The binder covered a patch of mixed character on the ArnR1-like winged helix-turn-helix domain-containing protein of Sulfodiicoccus acidiphilus. Acidic and hydrophobic side chains lay together along a helix, flanked by loops and strands. No binder described here was ever made or assayed, and all structures and outcomes were computed.

The target sequence was: MRMLNKRELAIYLELRRKFGYLPFNIGDALSHMRPYFSPKVVLSVLRYLIKSGLVSEIDNFTFKLNDLEDYLFIDVVYPYLLRKASLRRRSQR

The starting binder, a 120-residue nanobody, was: QVQLQESGGGLVQAGGSLRLSCAASGSGFRIIFMGWYRQAPGKQRELLASISLSGRIIYADSVKDRFTISRDNAKNTVYLQINSLKPEDTAVYYCNSGVVTDSGYRGTYWGQGTQVTVSS

Numbering ran sequentially along each chain, not by an antibody scheme. At each step a script made swaps in the incumbent, the best design so far.

The first step, p.Arg56Phe+p.Ile58Val, left the predicted grip far looser. In the binder's CDR2, Arg56 had lain against target Tyr21 and formed a salt bridge with target Asp67, while Ile58 had touched target Tyr21 and Leu22. The variant could not be placed reliably. Losing the charge pair was a plausible cause, although the swaps were not separated.

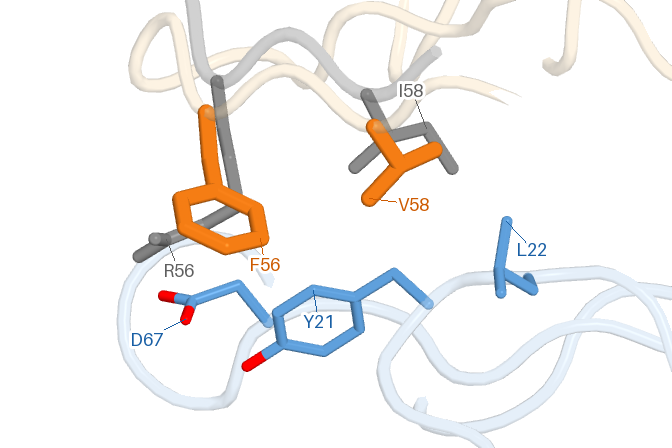
The p.Arg56Phe+p.Ile58Val swaps, with old side chains gray, new ones orange, and target Tyr21, Leu22 and Asp67 blue. The close-ups each come from a single predicted structure, whose polar contacts are dashed; the description keeps to bonds found in a majority of the models.

The p.Arg106Asn change was computed to be neutral for binding and was not kept. This CDR3 arginine had rested on target Ser52 and Gly53 and paired with target Asp75. Asparagine instead hydrogen-bonded to the target backbone at Ile50 and Val55. Binder Arg30 left target Tyr78 and took over the salt bridge, which may have offset the loss.

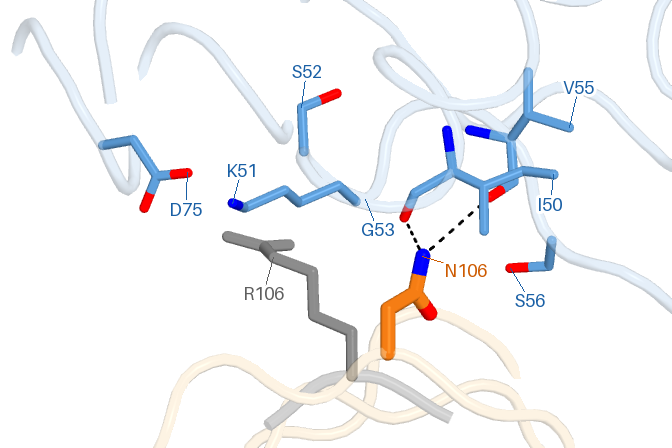
The p.Arg106Asn swap beside target Ile50, Ser52, Gly53, Val55 and Asp75.

Modelling flagged p.Ser50Pro as probably far looser than the incumbent. Binder Ser50 had only grazed target Lys64, yet no dependable complex emerged. Proline restricts the backbone and lacks an amide hydrogen, so it may have distorted the base of CDR2.

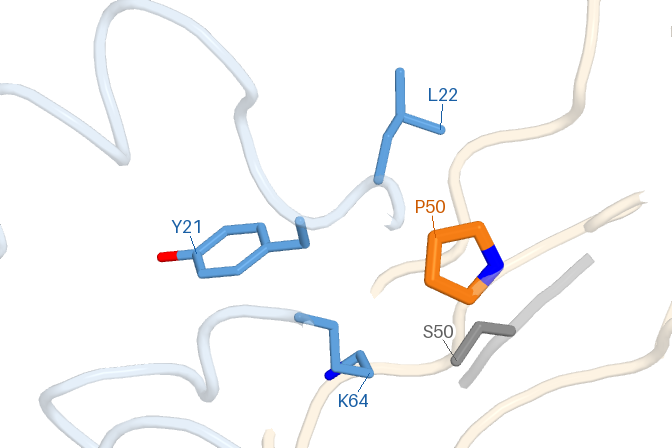
The p.Ser50Pro variant laid onto the earlier pose, near target Tyr21, Leu22 and Lys64.

If tested, p.Leu53Asp was expected to come out far behind the incumbent. The CDR2 leucine had nestled against target Asp70 and Ile74, with a backbone hydrogen bond to the former. The variant found no convincing placement, plausibly because a carboxylate there would repel target Asp70 and remove nonpolar contact.

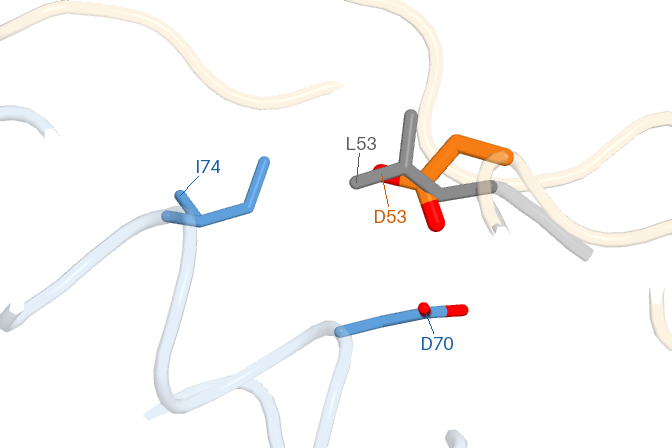
The p.Leu53Asp variant laid onto the earlier pose, near target Asp70 and Ile74.

For p.Ile58Glu, the predicted effect on binding was favorable, and the variant became the incumbent. Glutamate kept the contact with target Tyr21 but not Leu22. Binder Ile32 now met target Asp70, Tyr71 and Ile74, while binder Phe33 left target Ser56 and Lys64, and binder Ser52 lost its hydrogen bond to target Asp70. The benefit may have come from CDR1 settling onto the helix.

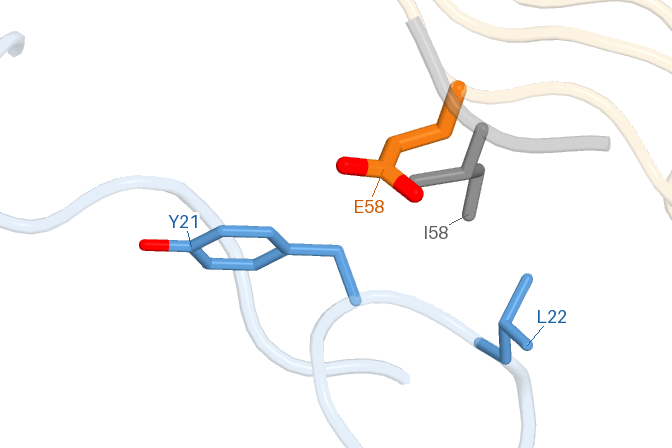
The p.Ile58Glu swap beside target Tyr21 and Leu22.

In the model, p.Ser54Val+p.Arg56Ile rendered the binder much less sticky toward the target. Binder Ser54 had made a backbone hydrogen bond to target Asp70, and binder Arg56 had engaged target Tyr21 and Asp67. No trustworthy arrangement remained, suggesting that this nonpolar pair was ill suited to an acidic surface.

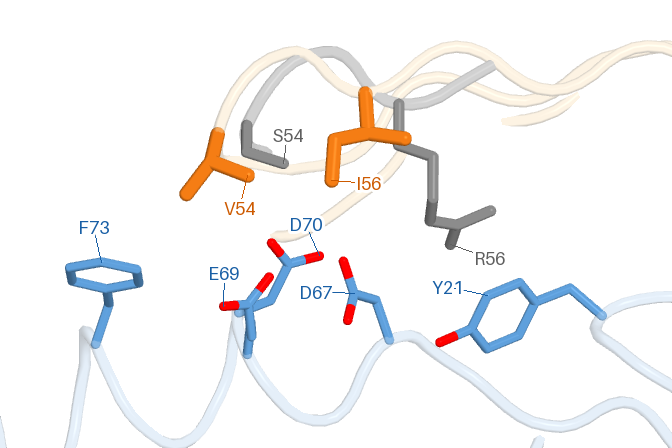
The p.Ser54Val+p.Arg56Ile swaps near target Tyr21, Asp67 and Asp70.

The p.Phe33Lys variant's computed grip was far looser than before. The CDR1 ring had leaned on target Asn66, and with lysine the complex became uncertain. That modest contact hardly explained so large a loss, so the ring may also have supported the binder's own loops.

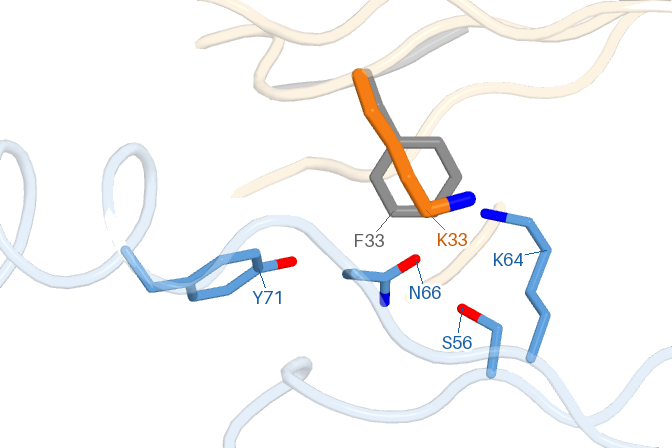
The p.Phe33Lys swap near target Ser56, Lys64, Asn66 and Tyr71.

The p.Ile32Met+p.Thr108Asn change was predicted to help binding, and both swaps were carried forward. Methionine covered target Asp70, Tyr71 and Ile74, as isoleucine had. In CDR3, asparagine simply touched target Ser56, where threonine had made a hydrogen bond. Binder Ser54 gained a hydrogen bond to target Asp70, although binder Leu47, Leu53 and Arg106 parted from target Leu22, Ile74 and Met1, respectively. This step alone could not apportion the credit.

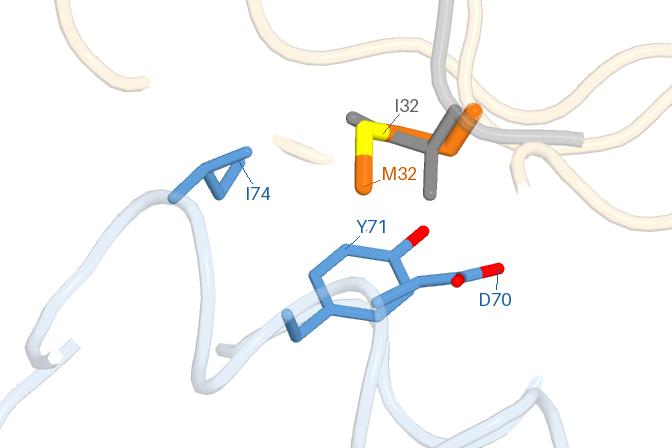
The p.Ile32Met swap against target Asp70, Tyr71 and Ile74.

The pair p.Ser52Val+p.Glu58Leu was flagged in prediction as probably much looser than the incumbent. Binder Ser52 had skimmed target Asp67 and Asp70, and valine only brushed the latter. Leucine kept target Tyr21 and added Leu22, but binder Ser54 lost its hydrogen bond to target Asp70, and binder Arg56 left target Tyr21. The added contact apparently could not repay the disturbance to CDR2.

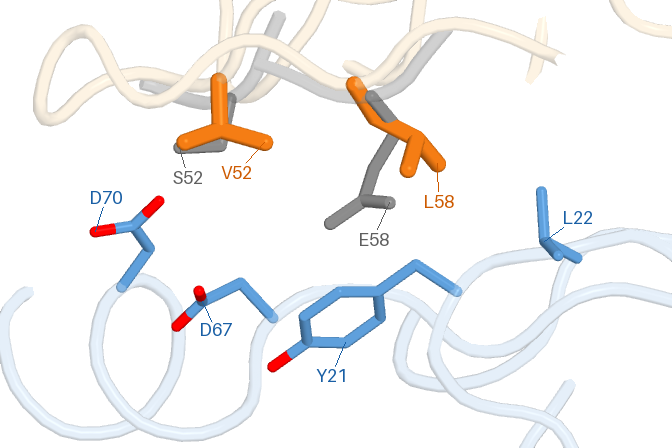
The p.Ser52Val+p.Glu58Leu swaps near target Tyr21, Leu22, Asp67 and Asp70.

In a test, p.Ser50Leu+p.Arg106Asn would have been expected to trail the incumbent by far. Binder Arg106 had bonded to the backbone of target Ser52 and paired with target Asp75, while binder Ser50 had scarcely reached target Lys64. No reliable complex was obtained. Since the asparagine swap alone had been neutral, crowding by leucine was the likelier cause, though the incumbent had changed in between.

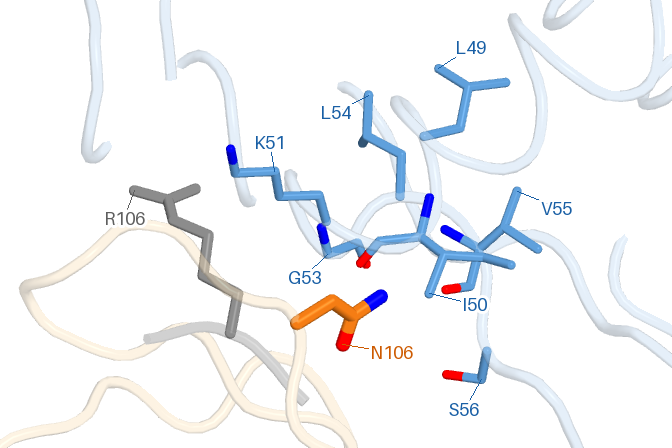
The p.Arg106Asn swap, with the variant laid onto the earlier pose, near target Ile50, Gly53 and Val55.

The computed effect of p.Glu58Thr on binding was favorable, giving a new incumbent. Threonine reached both target Tyr21 and Leu22, whereas glutamate had reached only the tyrosine. Binder Leu47 regained target Leu22, binder Ser52 closed on target Asp67, and binder Ser54 added a backbone hydrogen bond to target Asp70. A short, partly polar side chain seemed to let its neighbors sit more snugly.

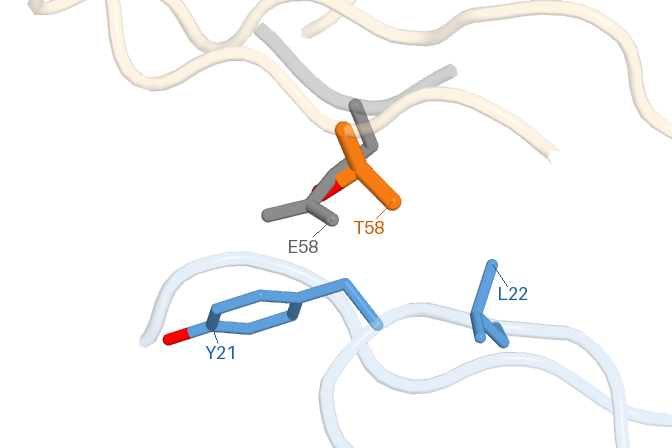
The p.Glu58Thr swap beside target Tyr21 and Leu22.

As modelled, p.Arg30Lys left the binder no more or less sticky, and the incumbent stood. In CDR1, lysine lay against target Ile74, which arginine had hardly reached. The charge was conserved, and the extra contact appeared to matter little.

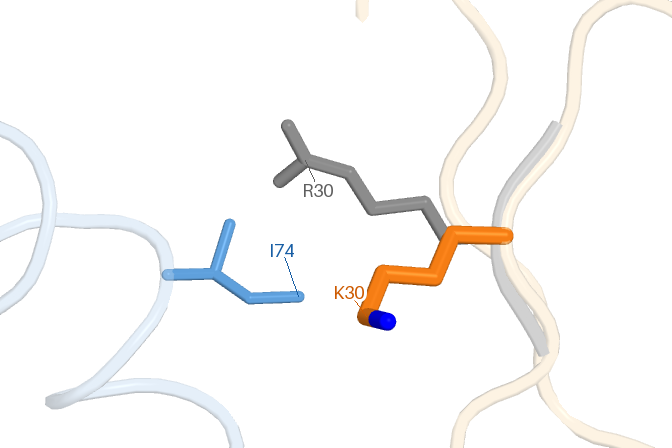
The p.Arg30Lys swap beside target Ile74.

With p.Met32Ile, the predicted grip was looser than before. Both side chains met target Asp70, Tyr71 and Ile74, so the contacts did not explain the difference. The reversal did isolate a benefit of methionine, whose longer, unbranched chain may have fitted the helix better.

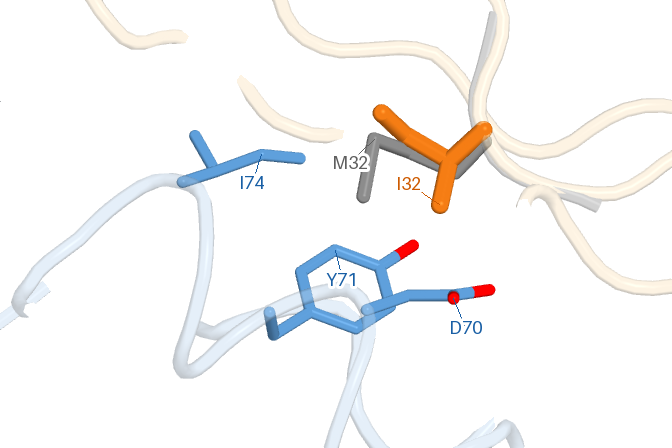
The p.Met32Ile swap against target Asp70, Tyr71 and Ile74.

The p.Leu53Phe+p.Asn108Val change was computed to hurt binding. Phenylalanine preserved leucine's interactions with target Asp70 and extended to target Phe73 and Ile74. Valine met target Ile58, where asparagine had only skirted target Ser56 and Glu57. Binder Ser52 traded contact with target Asp67 for a hydrogen bond to Asp70, and binder Leu47 lost target Leu22. The new hydrophobic contacts brought no net gain, and neither swap could be blamed alone.

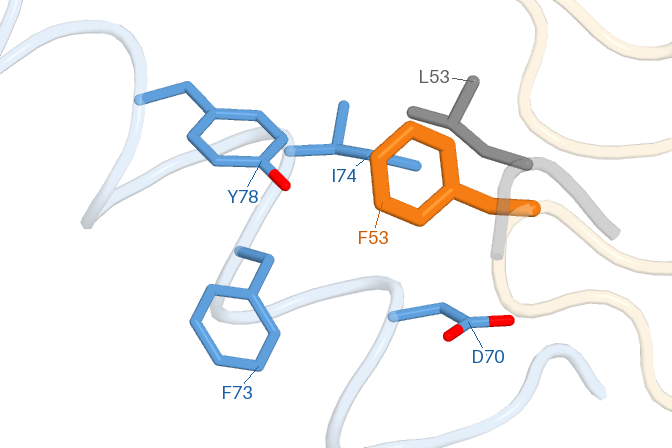
The p.Leu53Phe swap near target Asp70, Phe73, Ile74 and Tyr78.

Prediction marked p.Met32Val as probably looser than the incumbent. Valine retained target Asp70, Tyr71 and Ile74. Binder Leu53 and Val100 gained target Ile74 and Tyr71, respectively, and binder Ser52 again shifted from target Asp67 to Asp70. As with isoleucine, a shorter, branched side chain seemed a poorer fit.

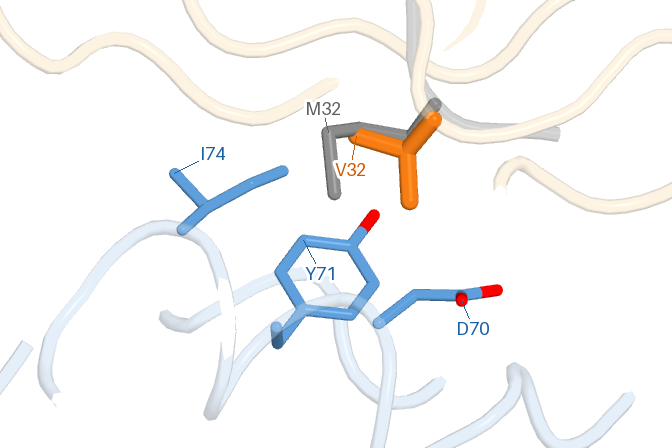
The p.Met32Val swap against target Asp70, Tyr71 and Ile74.

If assayed, p.Asn108Arg was expected to fall far behind the incumbent. Arginine pressed on target Ser56 and hydrogen-bonded to the backbone of Glu57, both of which asparagine had only grazed. Binder Ser52 also gained a hydrogen bond to target Asp67. However, the binder's framework residues Leu47 and Trp110 lost target Leu22 and Ile58, respectively, suggesting that the long side chain pushed the framework away.

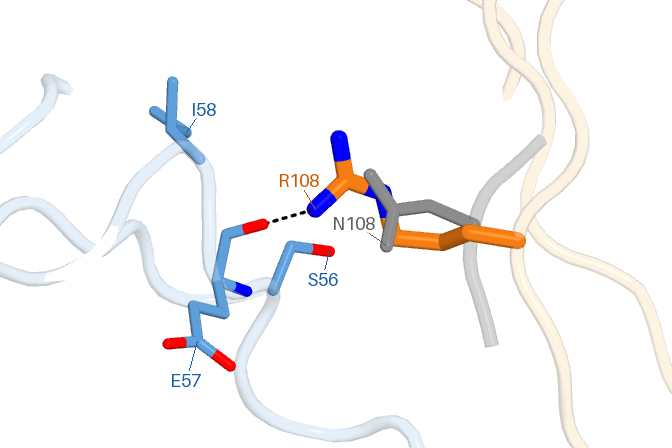
The p.Asn108Arg swap beside target Ser56, Glu57 and Ile58.

The best design carried p.Ile32Met+p.Ile58Thr+p.Thr108Asn. It was predicted to bind far better than the starting nanobody, through a confidently modelled interface.

Its sequence was: QVQLQESGGGLVQAGGSLRLSCAASGSGFRIMFMGWYRQAPGKQRELLASISLSGRITYADSVKDRFTISRDNAKNTVYLQINSLKPEDTAVYYCNSGVVTDSGYRGNYWGQGTQVTVSS

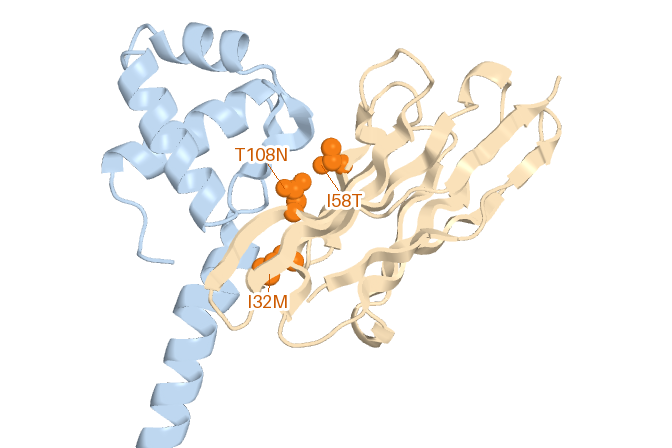
The whole final complex, with the target pale blue, the binder pale orange, and side chains differing from the start as orange spheres.

The predictions favored a binder that answered the target's acids with polar groups and covered the nonpolar surface beside them. Binder Arg56 paired with target Asp67, binder Leu53 and Ser54 hydrogen-bonded to target Asp70, and binder Arg106 paired with target Asp75, though asparagine could stand in at 106 in the starting design. Binder position 32 preferred flexible methionine to isoleucine or valine against the helix, and position 58 did best with small, polar threonine against target Tyr21 and Leu22. The binder's aromatic Phe33, its Val100, a compact asparagine at 108, and framework Tyr37, Leu47 and Trp110 completed the favored surface.

In the binder, the predictions disfavored proline at 50, an acid at 53, lysine at 33 and arginine at 108. Hydrophobic replacements at 50, 52, 54 and 56 also fared badly, although each was seen only alongside another swap.